# Mutational analysis of a minibinder against a Thiohalobacter Xre-like protein

The target is an antitoxin Xre-like helix-turn-helix domain-containing protein from Thiohalobacter, possibly a single domain of it. Its binding site is mostly helical and mixes nonpolar, polar and charged side chains.

Target sequence: MTTRAATPDPLAHYHAHGASRDEMARGGLKAFFAMTAEWGLDDEARRILLGNPGRTRYYKLKALQESPKLSDDELGRLSHLINIHAALRILYSSGNAVAWLTHIRAQDSHTPWRGSAPLDYMLTGHYEHIADVARYLDGLRGAA

Starting 63-residue binder: MSKEIEKIIENLTSEDIEKIKKGESPKSLKFFFKKSPVFSDLPADDLSDEEVKGVLILLFSSN

The two are predicted to dock like this:
């Protein structure tokens, strides 16, 4: 295991094996726009999940007119969002997956988003909030 | 890597999984993607084989 600087790169293993950042960026963005369409999100919400890129850059990413150069933060956001999608498909039917994201559950008292819907928590725009939801769902799969 | 994520990709052969981990594109990757219960509602026809590989690498990276 190679030790990286203080800012861990969760994709370091795959980078070391020659995986193209371009493939991750293009595939990840296409998946992102499909998933967020299923979640009913508009472009304002989508920009927030991507870390608030400027509007011009956001629409270039959405159009995929050229090879996007995503930051590690942006790639990490895509990774967590894809994992959230996958976990919800395992745990719920597709209709119930969206309801999970948008429903406030009193029984989720142990989560950082208690008192709000998981999607609203992610829409604060903080990377760690998306990561928190991904980790919770991963733990929920393991407990279930 | 989460065991639940591994179950999602169970239609991949061990050879395919090793290729993905090495950054290679298995030739049947889009077929797997379209058949997966997790990814079947994503637009696989709009993704190249390389882009599908990119999605799977992102999936594996958070586990």
């Amino acid at each position: 295991m190679t030790t990286r600087a203080a800012t861990p790169d969760p994709l370091a293993h795959y980078h070391a094996h020659g995986a193209s950042r371009d493939e991750m960026a293009r595939g990840g963005l296409k998946a992102f726009f499909a998933m967020t369409a299923e979640w009913g999100l508009d472009d304002e919400a989508r920009r927030i999940l991507l870390g608030n890129p400027g509007r011009t850059r956001y629409y270039k990413l959405k159009a995929l007119q050229e090879s996007p150069k995503l930051s590690d933060d942006e790639l990490g956001r895509l990774s967590h969002l894809i994992n959230i999608h996958a976990a919800l498909r395992i745990l719920y039917s597709s209709g119930n997956a969206v309801a999970w994201l948008t429903h406030i559950r009193a029984q989720d008292s142990h989560t950082p988003w208690r008192g709000s819907a998981p999607l609203d928590y992610m829409l604060t725009g903080h990377y760690e909030h998306i990561a928190d939801v991904a980790r919770y769902l991963d733990g929920l799969r393991g407990a279930a | 890597m989460s065991k639940e994520i591994e179950k999602i990709i169970e239609n991949l052969t061990s050879e395919d999984i090793e290729k993905i981990k090495k950054g290679e594109s298995p030739k049947s990757l889009k077929f797997f993607f379209k058949k997966s219960p997790v990814f079947s509602d994503l637009p696989a026809d709009d993704l190249s084989d390389e882009e599908v590989k990119g999605v799977l690498i992102l999936l594996f990276s958070s586990n």

All structures and binding outcomes described here come from prediction rather than experiment. Each mutant is built on and compared with the best design so far, called the parent. Mutations always refer to the binder.

## 1. K22L, E51K, V55L

Together, K22L, E51K and V55L are predicted to make the binder far less potent, and the parent is kept. In binder helix 4, Glu51 forms salt bridges with target Arg26 and Lys30, while Val55 rests against target Gly27 and Ile82. Binder Lys22 has no stable contact. Charge repulsion at position 51 and crowding at 55 are plausible causes, but the mutant cannot be placed reliably.

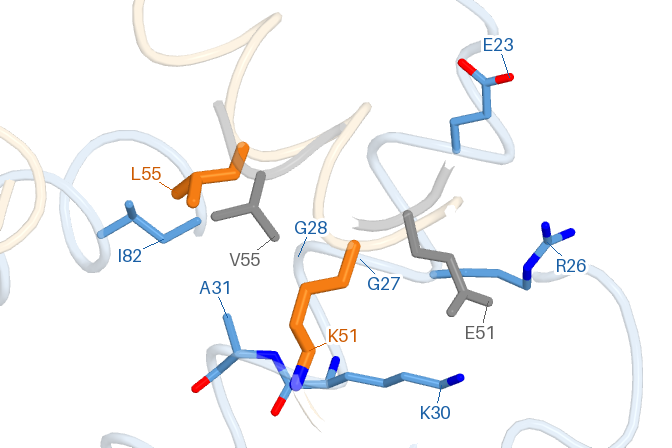
E51K and V55L are overlaid on the parent's pose, with old side chains gray, new ones orange, and target residues, including Arg26, Gly27, Lys30 and Ile82, blue. Only one of the repeated predictions is pictured each time, with dashes for its possible hydrogen bonds; the discussion ignores those that don't recur across predictions.

## 2. I8M, L47K, S62A

After I8M, L47K and S62A, predicted affinity is far lower. The parent's Ile8, in helix 1, touches target Ile90, and its loop residue Leu47 lies against target Lys30. Binder Ser62 hydrogen-bonds to target Ser79 and His80. Alanine lacks that hydroxyl, and the new lysine could repel target Lys30, but no dependable complex emerges to test either idea. The parent stays.

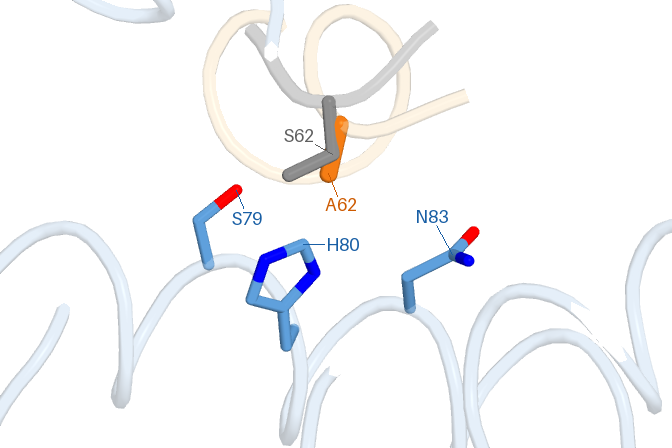
S62A is shown beside target Ser79, His80 and Asn83.

## 3. I57R

I57R brings essentially no change in computed affinity and is not adopted. This helix 4 position keeps its contact with target Met24 and exchanges target Tyr14 for Ala19, while binder Lys53 loses its salt bridge to target Glu23. Arginine's aliphatic stem may substitute for isoleucine in this background.

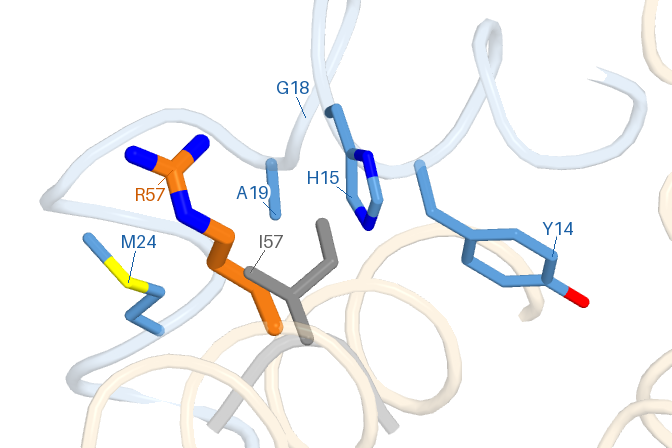
I57R is shown with target Tyr14, Ala19 and Met24.

## 4. S2R

With S2R, the design is expected to bind about as well as before, so the parent stands. This N-terminal position grazes target Asp138 and Arg141 as serine, and target Thr7 and Pro8 as arginine. Neither side chain appears engaged enough to matter.

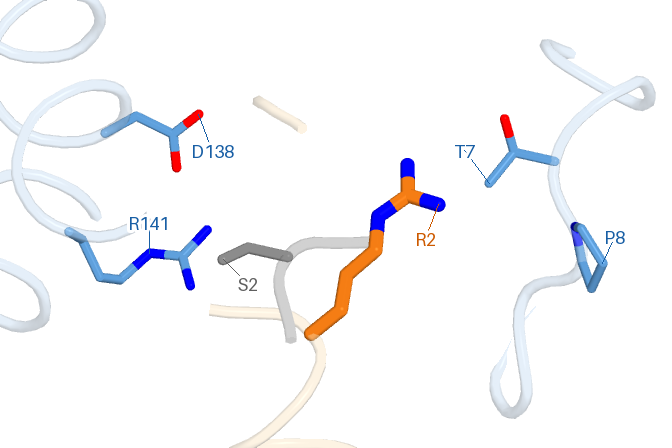
S2R is shown with target Thr7, Pro8, Asp138 and Arg141.

## 5. S62N

The S62N mutant is modelled to engage the target about as strongly as the parent, which is retained. Near the binder's C-terminus, asparagine keeps the hydrogen bond to target Ser79 but not that to His80, suggesting that the latter is dispensable.

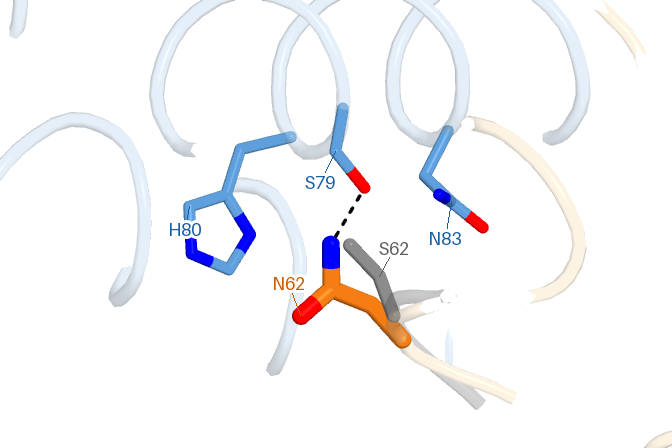
S62N is shown beside target Ser79, His80 and Asn83.

## 6. L42F

The L42F mutant's predicted binding parallels the parent's, and leucine stays. From its loop, the larger ring still touches target His85 and also reaches target Ala31 and Met35, while binder Asp41 loses contact with target Glu38. The extra nonpolar contact brings no evident benefit.

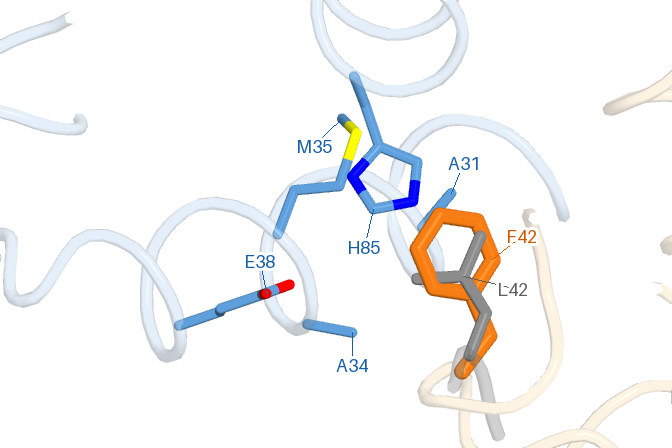
L42F is shown with target Ala31, Met35 and His85.

## 7. E50L, L58A, F60Y

E50L, L58A and F60Y are predicted to leave the binder far less potent and are discarded. All lie in helix 4. The parent's Leu58 nestles among target Met24, Ser79 and Ile82, its Glu50 touches target Glu23, and its Phe60 has no consistent partner. Shortening Leu58 probably removes hydrophobic packing, although the mutant gives no trustworthy pose and that mutation is not isolated.

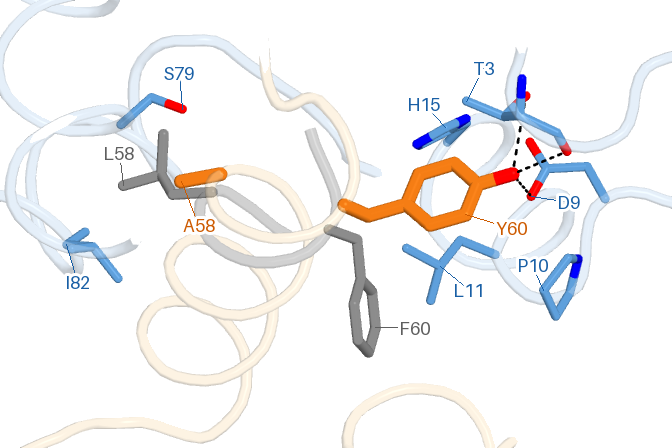
L58A and F60Y are shown with target Leu11, His15, Ser79 and Ile82.

## 8. V38A

After V38A, predicted affinity is higher, and this mutant becomes the parent. The loop residue keeps its backbone hydrogen bond to target His85 and its contact with target Ala86, but gives up target Ile90. Neighboring binder Phe39 now meets target Ile82 and Ala86. Removing valine's branches may let the loop settle more comfortably against this target helix.

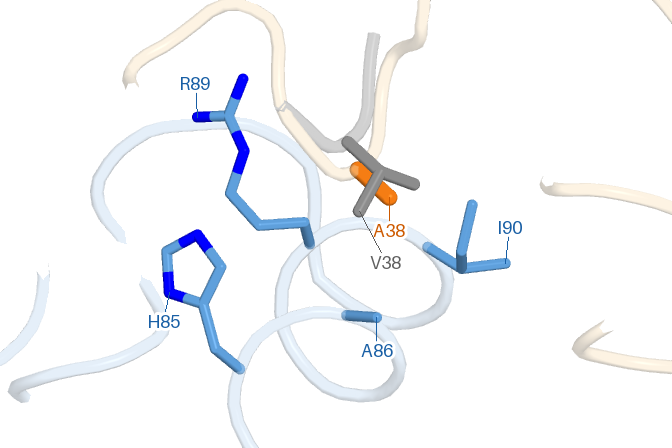
V38A is shown with target His85, Ala86, Arg89 and Ile90.

## 9. K3G, G23D, L58I

K3G, G23D and L58I give a large loss in computed affinity and are dropped. Binder position 3 remains unengaged, and position 23 loses a glancing contact. Binder Ile58 retains target Met24 and Ser79 but trades target Ile82 for Tyr14. Binder Ala38 also loses its bond to target His85. A β-branched residue may fit position 58 poorly, though glycine could also destabilize helix 1.

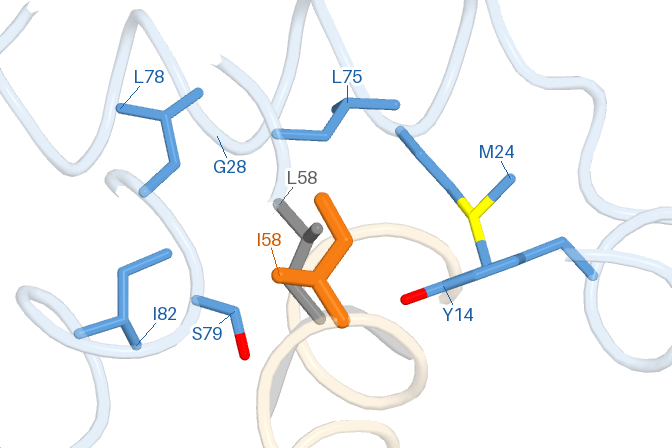
L58I is shown with target Tyr14, Met24, Ser79 and Ile82.

## 10. M1H, K3E, I57Y

M1H, K3E and I57Y are expected to make little difference to binding, and the parent stays. Binder Met1 contacts target Asn83 and Asp138, whereas histidine only brushes the latter. Binder Glu3 scarcely reaches the target. Binder Tyr57 keeps target Ala19 and Met24 and swaps target Tyr14 for Gly18, so a ring seems tolerable here.

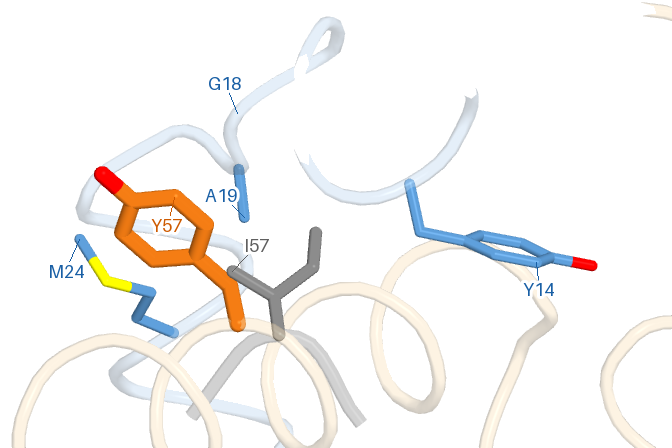
I57Y is shown with target Tyr14, Gly18, Ala19 and Met24.

## 11. K27P

The K27P mutant is modelled to bind about as strongly as the parent and is not carried forward. Neither residue at this helix 3 position holds a target contact. Proline often disrupts helices, but has no apparent binding cost here.

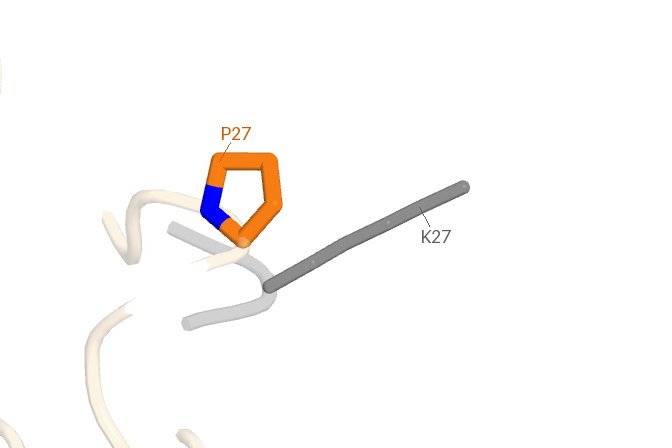
K27P is shown with no target residue near enough to draw.

## 12. K21F, E51M, F60Q

The K21F, E51M, F60Q mutant underperforms the parent in predicted binding and is set aside. Binder Met51 still lies against target Arg26 and Gly27, but the salt bridges to target Arg26 and Lys30 vanish, as does binder Asp46's backbone bond to that lysine. Binder Phe21 gains contact with target Tyr14, which position 60 touches both before and after. Lost charge pairing is a likely contributor, consistent with mutant 1, though neither mutant isolates it.

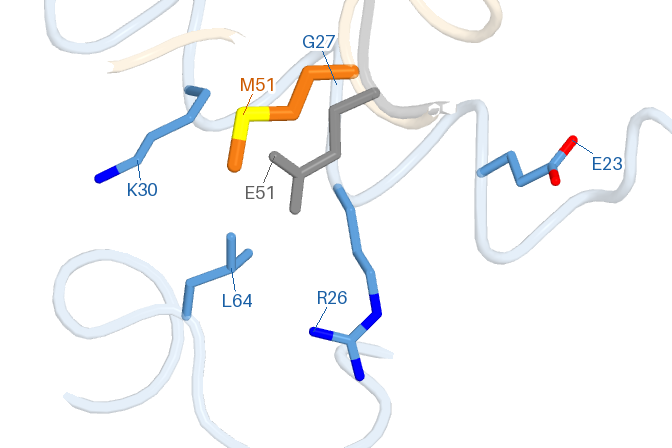
E51M is shown with target Arg26, Gly27 and Lys30.

## 13. E4I, I5K, S40K

E4I, I5K and S40K are predicted to make the binder far more potent, and they join V38A in the new parent. In helix 1, binder Glu4 touches target Arg141 but sits near the like-charged target Asp138. Isoleucine instead packs against target Ala87, Leu91 and Asp138. Binder Lys5 adds a hydrogen bond to target Asn83 from a previously unengaged position, while Lys40 forfeits serine's bond to target Arg89.

Binder Ser2 also gains a hydrogen bond to target Asp138, and binder Lys7 reaches target Ile90. Relieved repulsion and better seating of helix 1 plausibly explain the gain, but no single mutation can be credited.

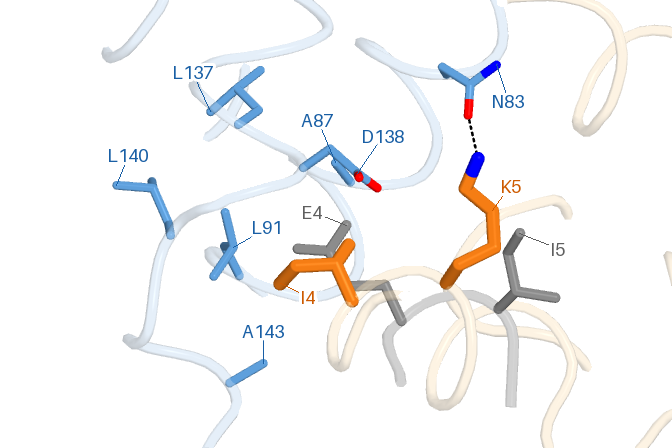
E4I and I5K are shown with target Asn83, Ala87, Leu91 and Asp138.

## 14. M1Y, V55T, I57R

After M1Y, V55T and I57R, predicted affinity is far lower, and the parent is kept. Each new residue forms a hydrogen bond: Tyr1 to target Asp9, and Thr55 and Arg57 to the backbones of target Gly27 and Ala19, respectively. However, these positions lose packing against target Pro10, Ile82 and His15, and binder Ala38 loses its bond to target His85. The polar gains may not repay the cost of desolvation and lost packing.

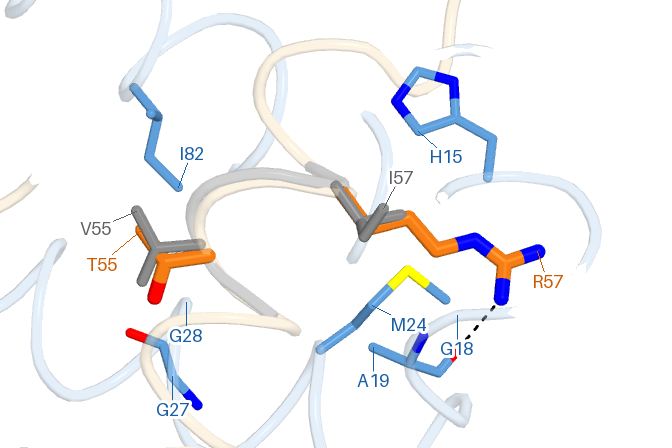
I57R and V55T are shown with target Ala19, Met24, Gly27 and Ile82.

## 15. I4E, I57R, F60Y

I4E, I57R and F60Y produce a large loss in computed affinity and are rejected. The binder shifts on the target. Its position 4 leaves target Ala87, Leu91 and Asp138 for Arg141, its Arg57 hydrogen-bonds to target Ser20, and its Tyr60 loses phenylalanine's contacts with target Asp9 and Leu11. This fits a role for binder Ile4 without establishing it.

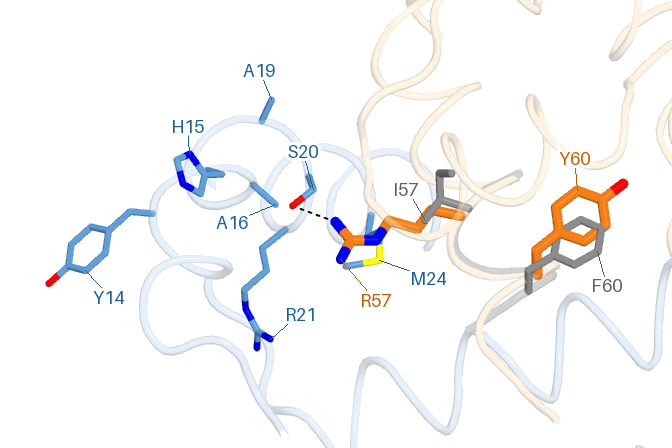
I57R and F60Y are shown with target Tyr14, His15, Ser20 and Met24.

## 16. K19A, K27P, I57R

K19A, K27P and I57R are expected to make binding far worse, so the parent stands. Binder positions 19 and 27 have no lasting target contact in either design. Binder Arg57 again bonds to the backbone of target Ala19 and leaves target His15. Farther away, binder Ile4, Ile8 and Ala38 lose interactions with target Leu91, Ala86 and His85, respectively. K27P and I57R are each neutral in earlier parents, so the background, the combination or K19A may matter. The contacts do not settle which.

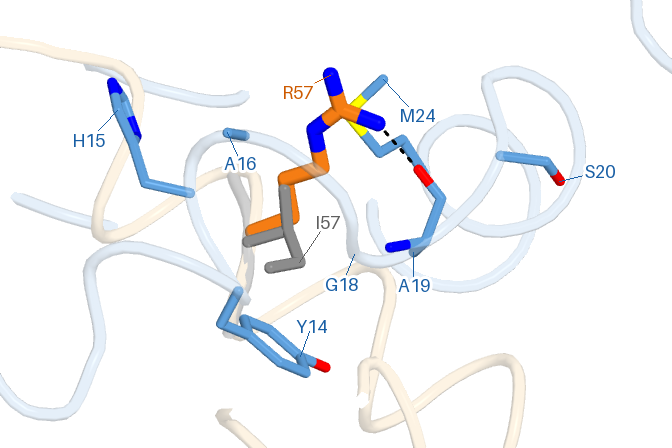
I57R is shown with target His15, Ala19 and Met24.

## 17. K3E, L42I, L59F

The K3E, L42I, L59F mutant is modelled to engage the target far less strongly than the parent and is not kept. Binder Glu3 gains a salt bridge to target Arg141, Ile42 moves from target His85 to Ala31 and Met35, and Phe59 adds target Ile82 and Ala86 while retaining Asn83. Yet binder Ala38 loses its bond to target His85, and binder Pro43 leaves target Ala34. The reshaped side chains may displace this binder loop.

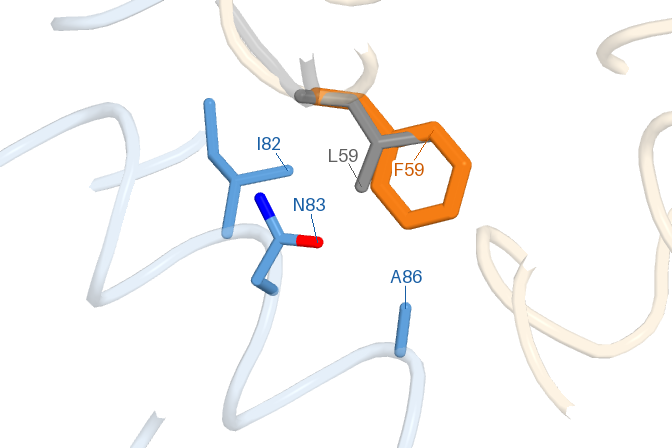
L59F is shown with target Ile82, Asn83 and Ala86.

## Final design and target preferences

The best design is mutant 13, carrying E4I, I5K, V38A and S40K. It is predicted to bind far better than the starting design, with a confidently modelled interface.

Final sequence: MSKIKEKIIENLTSEDIEKIKKGESPKSLKFFFKKSPAFKDLPADDLSDEEVKGVLILLFSSN

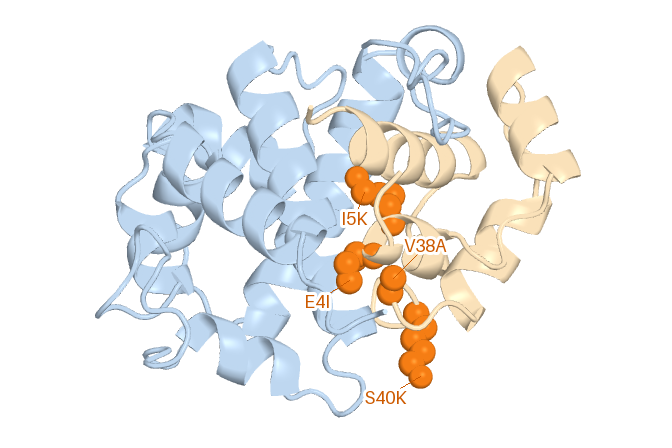
The final complex shows the target in pale blue, the binder in pale orange, and side chains changed from the start as orange spheres.

The predictions favor an interface carried by three binder segments. In helix 1, they favor nonpolar Ile4 against target Ala87 and Leu91, together with a hydrogen-bonding Lys5 at target Asn83. In the central loop, they favor a small residue at position 38, its backbone bonded to target His85. In helix 4, they favor keeping acidic Glu51 near target Arg26 and Lys30, with hydrophobic Val55 and Leu58 over the target's Met24, Gly27 and Ile82. Of these preferences, only Ala38 rests on a single mutation.

Binder positions 2, 27, 42, 57 and 62 each tolerate a lone substitution in earlier parents, but such tolerance may not transfer: every combination containing I57R is predicted to bind far worse. The predictions argue against placing like charges together, shortening or β-branching position 58, and trading nonpolar packing for polar bonds. They also disfavor contacts gained at the expense of binder Ala38's bond to target His85, whose loss accompanies several large drops in computed affinity.